Designing an antibody against a bacterial glutaredoxin

An aspartate at the end of a strand marks this site on a bacterial glutaredoxin. Two glutamates lie along the same strand, and a nearby helix presents both acidic and small hydrophobic side chains.

Target sequence: MVSVVLYSRPGCGLCDEARAVIVAERARMPFAFEEIDISGDDALELAFGIRIPVVVVDGSEAFEIAVEPRAFADAVRR

Starting antibody Fv: VH: QITLKESGPTLVKPTQTLTLTCTFSGFSLTTGRGKVSWIRQPPGKALEWLALINGNGSTENNPSLKSRLTVTKDTSKNQVVLTMTNMDPVDTATYYCARIDTNQIIDYWGQGTLVTVSS VL: DIQMTQSPSSLSTSVGDRVTITCRASQGISLLLAWYQQKPGKAPKLLIYEAGNLESGVASRFSGSGSGTDFTFTISSLQPEDVATYFCQQDFRTPFTFGQGTKLEIK

Computed backbone of the complex, before any changes:
Amino acid sequence: MVSVVLYSRPGCGLCDEARAVIVAERARMPFAFEEIDISGDDALELAFGIRIPVVVVDGSEAFEIAVEPRAFADAVRR
Amino acid sequence: QITLKESGPTLVKPTQTLTLTCTFSGFSLTTGRGKVSWIRQPPGKALEWLALINGNGSTENNPSLKSRLTVTKDTSKNQVVLTMTNMDPVDTATYYCARIDTNQIIDYWGQGTLVTVSS
Amino acid sequence: DIQMTQSPSSLSTSVGDRVTITCRASQGISLLLAWYQQKPGKAPKLLIYEAGNLESGVASRFSGSGSGTDFTFTISSLQPEDVATYFCQQDFRTPFTFGQGTKLEIK
Repeated sequence: MVSVVLYSRPGCGLCDEARAVIVAERARMPFAFEEIDISGDDALELAFGIRIPVVVVDGSEAFEIAVEPRAFADAVRR
Repeated sequence: QITLKESGPTLVKPTQTLTLTCTFSGFSLTTGRGKVSWIRQPPGKALEWLALINGNGSTENNPSLKSRLTVTKDTSKNQVVLTMTNMDPVDTATYYCARIDTNQIIDYWGQGTLVTVSS
Repeated sequence: DIQMTQSPSSLSTSVGDRVTITCRASQGISLLLAWYQQKPGKAPKLLIYEAGNLESGVASRFSGSGSGTDFTFTISSLQPEDVATYFCQQDFRTPFTFGQGTKLEIK
């Protein structure tokens, strides 16, 4: 079972776009999905703050900043 | 079982500050996962999203009301507090708190509390 | 802000009838739309999330479809307990916004 995690922040337009890509692909092929808000967490801000949105697929960072739909679909199909 | 309940005054005079408390159970505001949101509904009108707060205390307010709204939390009591300044009769509404889950969906709502703003 | 336009504003029909309500977003929102049921004096109850997914514990006669800007909510066979107001809501981008609602009544 594929697991997808999106690291995001409220008010982040690129994060909204990433979520839309993820949800659209999830409608075609089921996978586990969780979004984590990094706001106000010093460790998460340090790790991801300048790179959001960050998409992790099965524990490996797969995308940052821009999430291209075809590339995302390919990443979750493996 | 997840529950949320709003408490606070039901009558406020124009220009006063409203303070509402959301007390919830069955979940916790943990780092990065889940949020509590405030939403209101004027009598017979559409719902209006007001604000949200995450487990770390970071917030986002509706831009149309941004300077009037403050949202804070007390994690030890499972409470979130909305403060809204300079109340006006047009702010008369039922006020709800609700949970936002880890997929960013509003899934559980409190019963709501009617706040009337009148002289 | 993303405007949600819902139709019809009210509907009166018979038990057993198929009910269809539509919602249109002022810009593309992918599948990031929810449908709620609200009975008088009560909070909204989530029925459908991500346009077409049935919330746990919700009757199978409720369904949703659509993507982008045009969405449809359906009750396959209206029951007496379905008398309520129904709202769509986008969760694509803050501020989250709601349709004006459709008041459903039984003849």

All structures and binding outcomes here are computed, not measured. Binder residues carry HC (heavy chain) or LC (light chain), other numbered residues are the target's, and numbering is sequential along each chain.

Trial 1. Problem: Is predicted binding up, down or flat after LC Arg93Tyr in CDR-L3? Solution: Down, sharply. Arginine forms salt bridges with Asp16 and Glu17 on the target helix, while tyrosine only rests against Asp16. The lost charge need not be the cause, since a bulky ring may itself suit this acidic spot poorly.

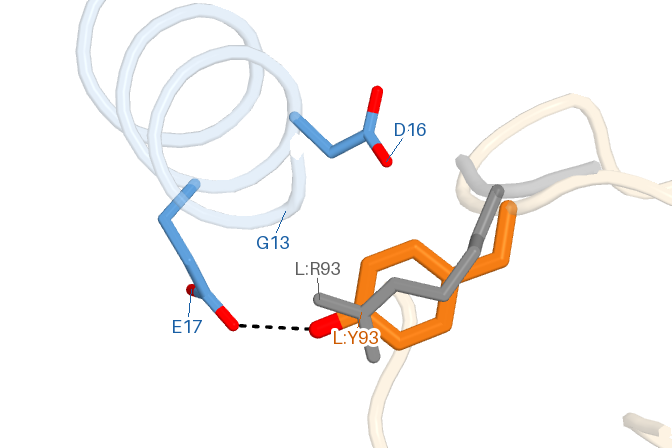
LC Arg93Tyr is shown with the old side chain gray, the new one orange, and target Gly13, Asp16 and Glu17 blue. In every panel, a dashed line is a polar contact in that particular model; only those that persist from model to model count as bonds in the text.

Trial 2. Problem: If you try LC Ser30Lys in CDR-L1, what do you anticipate? Solution: A large predicted decline. Serine touches Ala20 and hydrogen-bonds to its backbone. The lysine variant cannot be placed reliably on the target, so there are no new contacts to explain the drop.

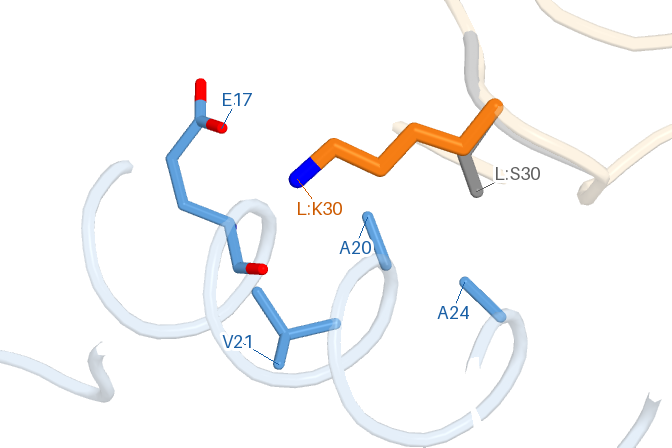
LC Ser30Lys is laid onto the earlier pose, near target Glu17, Ala20, Val21 and Ala24.

Trial 3. Problem: Is HC Arg33Asn with HC Ser58Gln expected to keep, gain or lose binding? Solution: Likely to lose a great deal. In CDR-H1, arginine lies against Glu34 and Ile36 and pairs with the glutamate's charge, while the CDR-H2 serine touches Ser39. The variant's pose is uncertain. Removing the salt bridge is a plausible cause, but either swap could contribute.

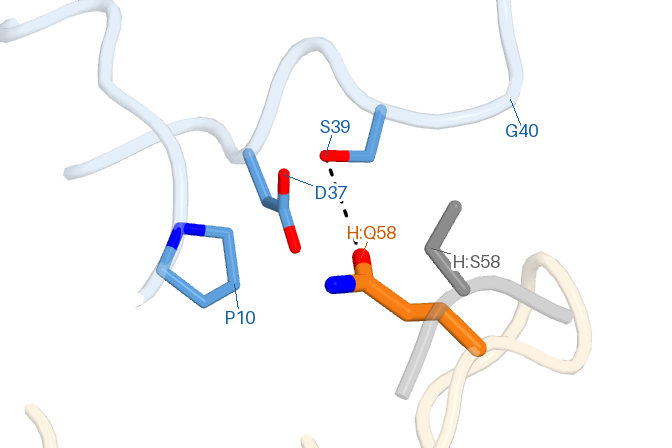
HC Ser58Gln is shown with target Pro10, Asp37, Ser39 and Gly40.

Trial 4. Problem: Say we put HC Thr102Ser into CDR-H3. Gain, loss or no real change? Solution: A predicted gain, and the swap is carried forward. Both residues sit against Glu34 and make a backbone-to-backbone hydrogen bond with Glu35. These unchanged contacts do not explain the gain, though shedding a methyl group may ease the fit beside the strand.

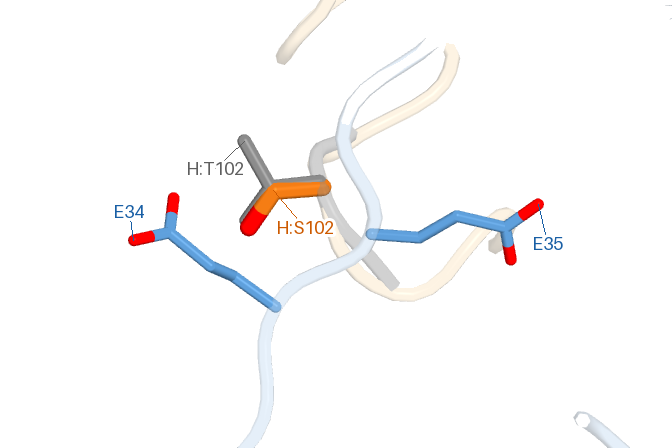
HC Thr102Ser is shown beside target Glu34 and Glu35.

Trial 5. Problem: Does HC Glu60His, in CDR-H2, bind more tightly or more loosely in the model than the best design so far? Solution: More tightly, by prediction, so it is kept. Histidine meets Pro10 just as glutamate does. Elsewhere, HC Ser102 loses its packing against Glu34 and HC Asn103 its hydrogen bond to Arg26. The contacts offer no clear reason, but removing a negative charge may help against so acidic a site.

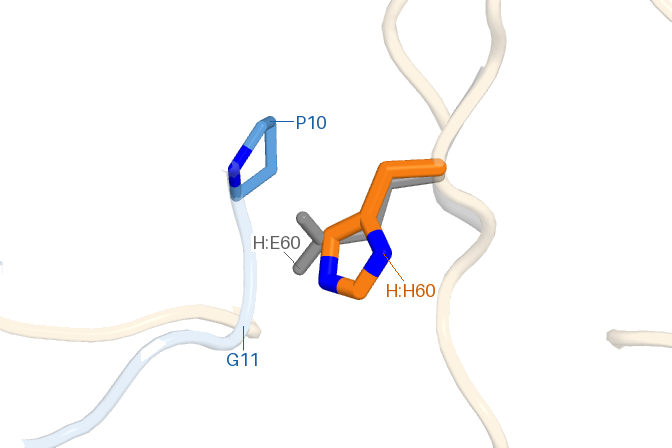
HC Glu60His is shown beside target Pro10 and Gly11.

Trial 6. Problem: Up, down or flat: predicted binding after LC Leu31Thr in CDR-L1? Solution: Flat, so leucine stays. Leucine leans on Val23, which the shorter threonine only grazes, and LC Ser30 loses its hydrogen bond to the Ala20 backbone. Neither interaction appears essential.

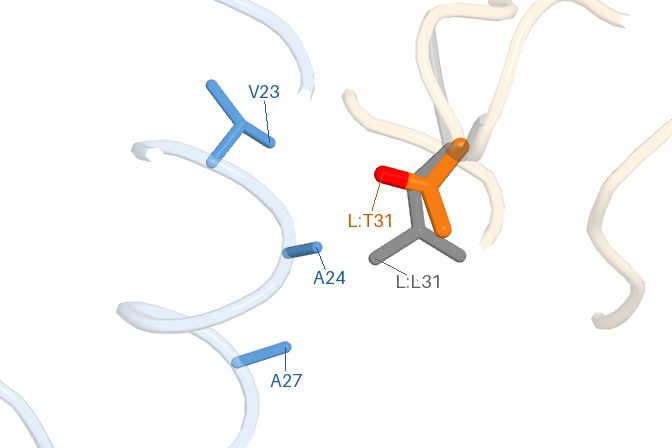
LC Leu31Thr is shown with target Val23, Ala24 and Ala27.

Trial 7. Problem: What would you anticipate from HC Asn103Tyr in CDR-H3? Solution: A steep decline in modelled binding. Tyrosine retains asparagine's hydrogen bond to the Phe33 backbone and even adds packing against that residue, so the contacts do not account for the loss. Perhaps the loop accommodates a large ring poorly.

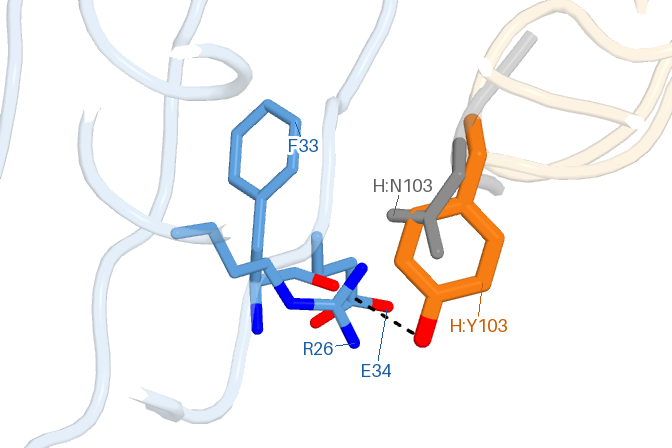
HC Asn103Tyr is shown with target Arg26, Phe33 and Glu34.

Trial 8. Problem: Should we expect HC Asn54His, in CDR-H2, to keep, gain or lose binding? Solution: Likely to lose it by a wide margin. Asparagine nestles against Asp37 and hydrogen-bonds both to it and to the Ser39 backbone. With histidine, no dependable pose emerges. Its larger ring probably cannot reproduce the geometry of the small amide.

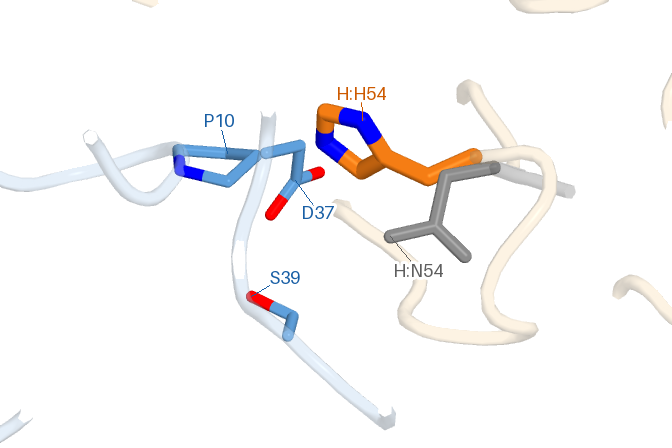
HC Asn54His is laid onto the earlier pose, near target Pro10, Asp37 and Ser39.

Trial 9. Problem: Say we combine HC Arg33Gly with LC Asp91Gln. Gain, loss or no real change? Solution: A large predicted loss. Glycine has no consistent target contact, giving up arginine's salt bridge to Glu34 and its packing along the strand. LC position 91, in CDR-L3, only brushes Arg19 with either side chain. The missing arginine is the likelier cause, although the swaps are not tested apart.

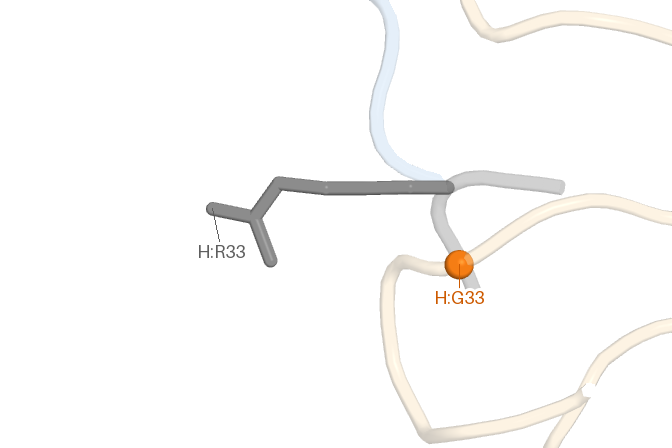
HC Arg33Gly is shown with the old binder laid onto the new pose and no target residue close enough to draw.

Trial 10. Problem: With HC Ser58Ala and LC Gly52Phe, is binding tighter or looser than in the best design so far? Solution: Tighter, by prediction, and both swaps are carried forward. Alanine keeps serine's contact with Ser39. In CDR-L2, where glycine makes no lasting contact, phenylalanine reaches Ala27. Covering more of the helix's hydrophobic face may help, but the credit belongs to the pair.

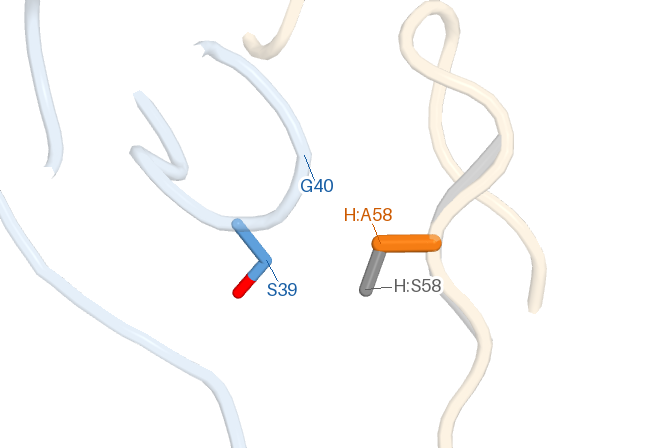
HC Ser58Ala is shown beside target Ser39 and Gly40.

Trial 11. Problem: Is computed binding up, down or flat after HC Gln104Tyr and LC Phe52Asn? Solution: Flat, and neither is adopted. In CDR-H3, tyrosine lies against Arg19 and Glu35 as glutamine does. Asparagine gives up the Ala27 contact and LC Leu31 leaves Val23, while LC Ser30 regains its bond to the Ala20 backbone and LC Leu32 reaches Arg19. These changes may offset one another.

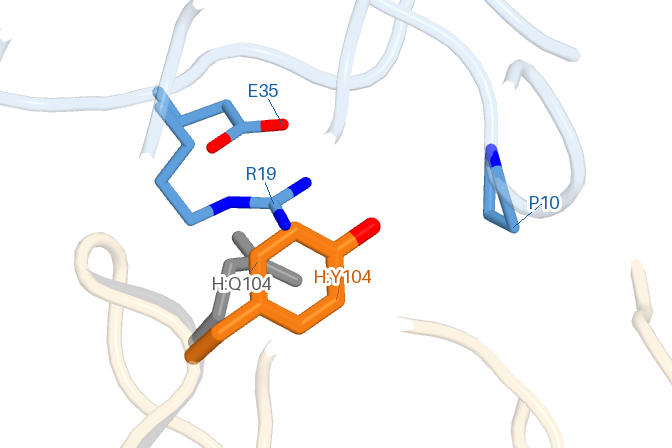
HC Gln104Tyr is shown with target Pro10, Arg19 and Glu35.

Trial 12. Problem: If you try LC Ser30Lys on the best design so far, what do you anticipate? Solution: Essentially no predicted change, so serine stays. Lysine keeps the Ala20 contact and adds a salt bridge to Glu17, while LC Leu31 picks up Ala24 and LC Leu32 loses Val23. The contrast with trial 2 suggests that this swap's effect depends on the rest of the binder.

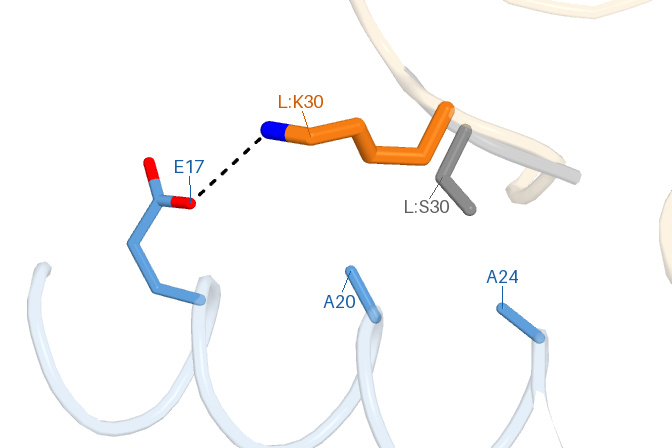
LC Ser30Lys is shown with target Glu17, Ala20 and Ala24.

Trial 13. Problem: Is HC Ala58Ser with LC Ser30Tyr expected to keep, gain or lose binding? Solution: Likely to keep it, and the pair is not adopted. The restored serine touches Ser39 as alanine does. Tyrosine retains the Ala20 contact and adds packing and a hydrogen bond with Glu17, but LC Leu31 slips off Val23. The extra contacts bring no evident net benefit.

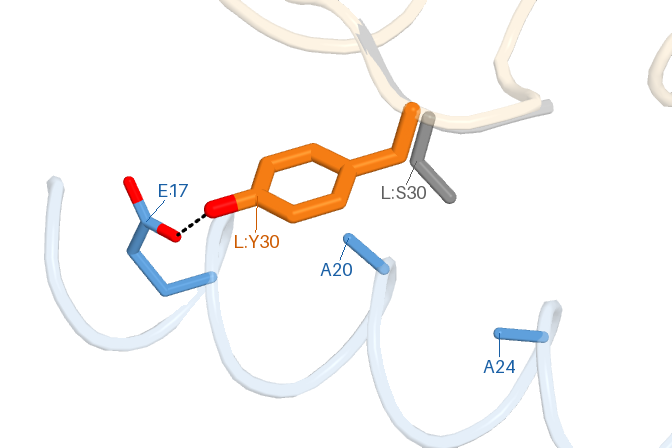
LC Ser30Tyr is shown with target Glu17, Ala20 and Ala24.

Trial 14. Problem: Say we introduce LC Arg93Ser. Gain, loss or no real change? Solution: No real change in predicted binding, and arginine stays. Serine still touches Asp16 but forms neither salt bridge with Asp16 or Glu17. Those bridges seem dispensable here, perhaps because water competes well for surface charges. The drop in trial 1 may therefore reflect tyrosine's bulk or the earlier background.

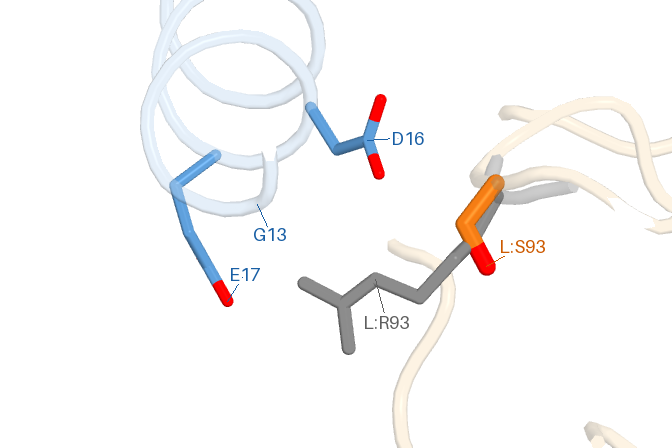
LC Arg93Ser is shown with target Gly13, Asp16 and Glu17.

Trial 15. Problem: Do HC Asn54Tyr and HC Asn103Tyr together give tighter or looser binding than the best design so far? Solution: Far looser, by prediction. HC Asn54 hydrogen-bonds to Asp37 and the Ser39 backbone, and HC Asn103 to the Phe33 backbone. The variant has no trustworthy pose, but the result agrees with trials 7 and 8, where a ring at either position fares badly.

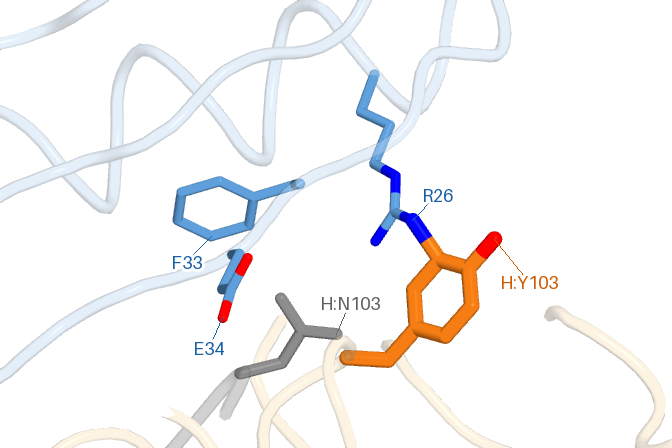
HC Asn103Tyr is shown near target Arg26, Phe33 and Glu34.

Trial 16. Problem: Up, down or flat: modelled binding after LC Ser30Ala? Solution: Flat, so serine remains. Serine rests against Ala20, whereas alanine only skims it. The serine makes no hydrogen bond to the target in this design, which may be why its hydroxyl is easily spared.

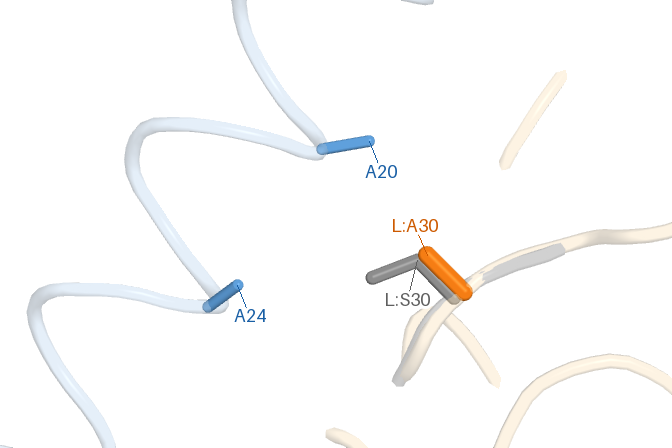
LC Ser30Ala is shown beside target Ala20 and Ala24.

Trial 17. Problem: What outcome would you anticipate from HC Gln104Asn? Solution: Essentially no change in computed binding, and glutamine stays. The shorter amide still meets Arg19 but no longer reaches Glu35, suggesting that this second contact contributes little.

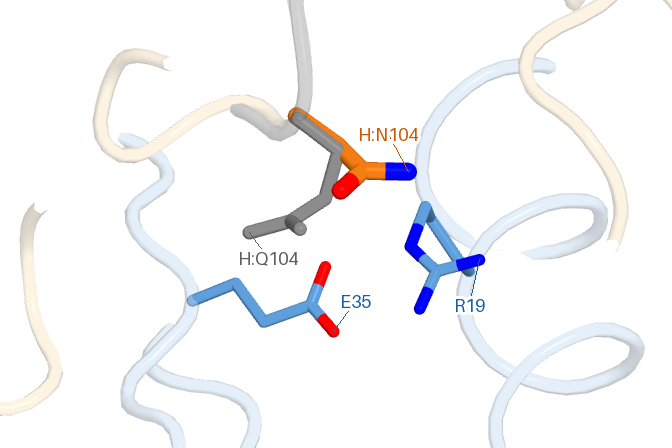
HC Gln104Asn is shown beside target Arg19 and Glu35.

The overall best design comes from trial 10 and carries HC Ser58Ala, HC Glu60His, HC Thr102Ser and LC Gly52Phe. It is predicted to bind far better than the start, with a confidently modelled interface.

Final sequence: VH: QITLKESGPTLVKPTQTLTLTCTFSGFSLTTGRGKVSWIRQPPGKALEWLALINGNGATHNNPSLKSRLTVTKDTSKNQVVLTMTNMDPVDTATYYCARIDSNQIIDYWGQGTLVTVSS VL: DIQMTQSPSSLSTSVGDRVTITCRASQGISLLLAWYQQKPGKAPKLLIYEAFNLESGVASRFSGSGSGTDFTFTISSLQPEDVATYFCQQDFRTPFTFGQGTKLEIK

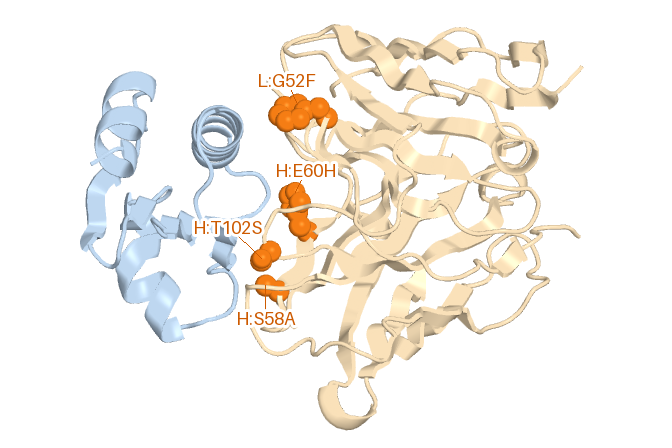
The final complex is shown with the target pale blue, the binder pale orange, and side chains that differ from the start as orange spheres.

What does this target want from a binder? The predictions favor a heavy chain fitted closely to the strand from Phe33 to Asp37. HC Gly32 and HC Ser102 make backbone hydrogen bonds with Asp37 and Glu35, respectively, and small amides at HC Asn54 and HC Asn103 bond to the strand's two ends. HC Arg33 supplies a long, positive partner for Glu34, although the evidence for it comes only from paired swaps. Serine is favored over threonine at HC 102, and histidine over glutamate at HC 60.

On the helix, the favored design covers Ala20, Val23 and Ala27 with the hydrophobic LC Leu31, LC Leu32, LC Phe92 and LC Phe52, the last gaining its place together with HC Ala58. In the later designs, LC 30, LC 31 and HC 104 tolerate the swaps tried, and adding or removing salt bridges to the helix changes little. The predictions argue against rings at HC 54 or HC 103, against giving up HC Arg33, and, at least in the starting design, against tyrosine at LC 93 or lysine at LC 30.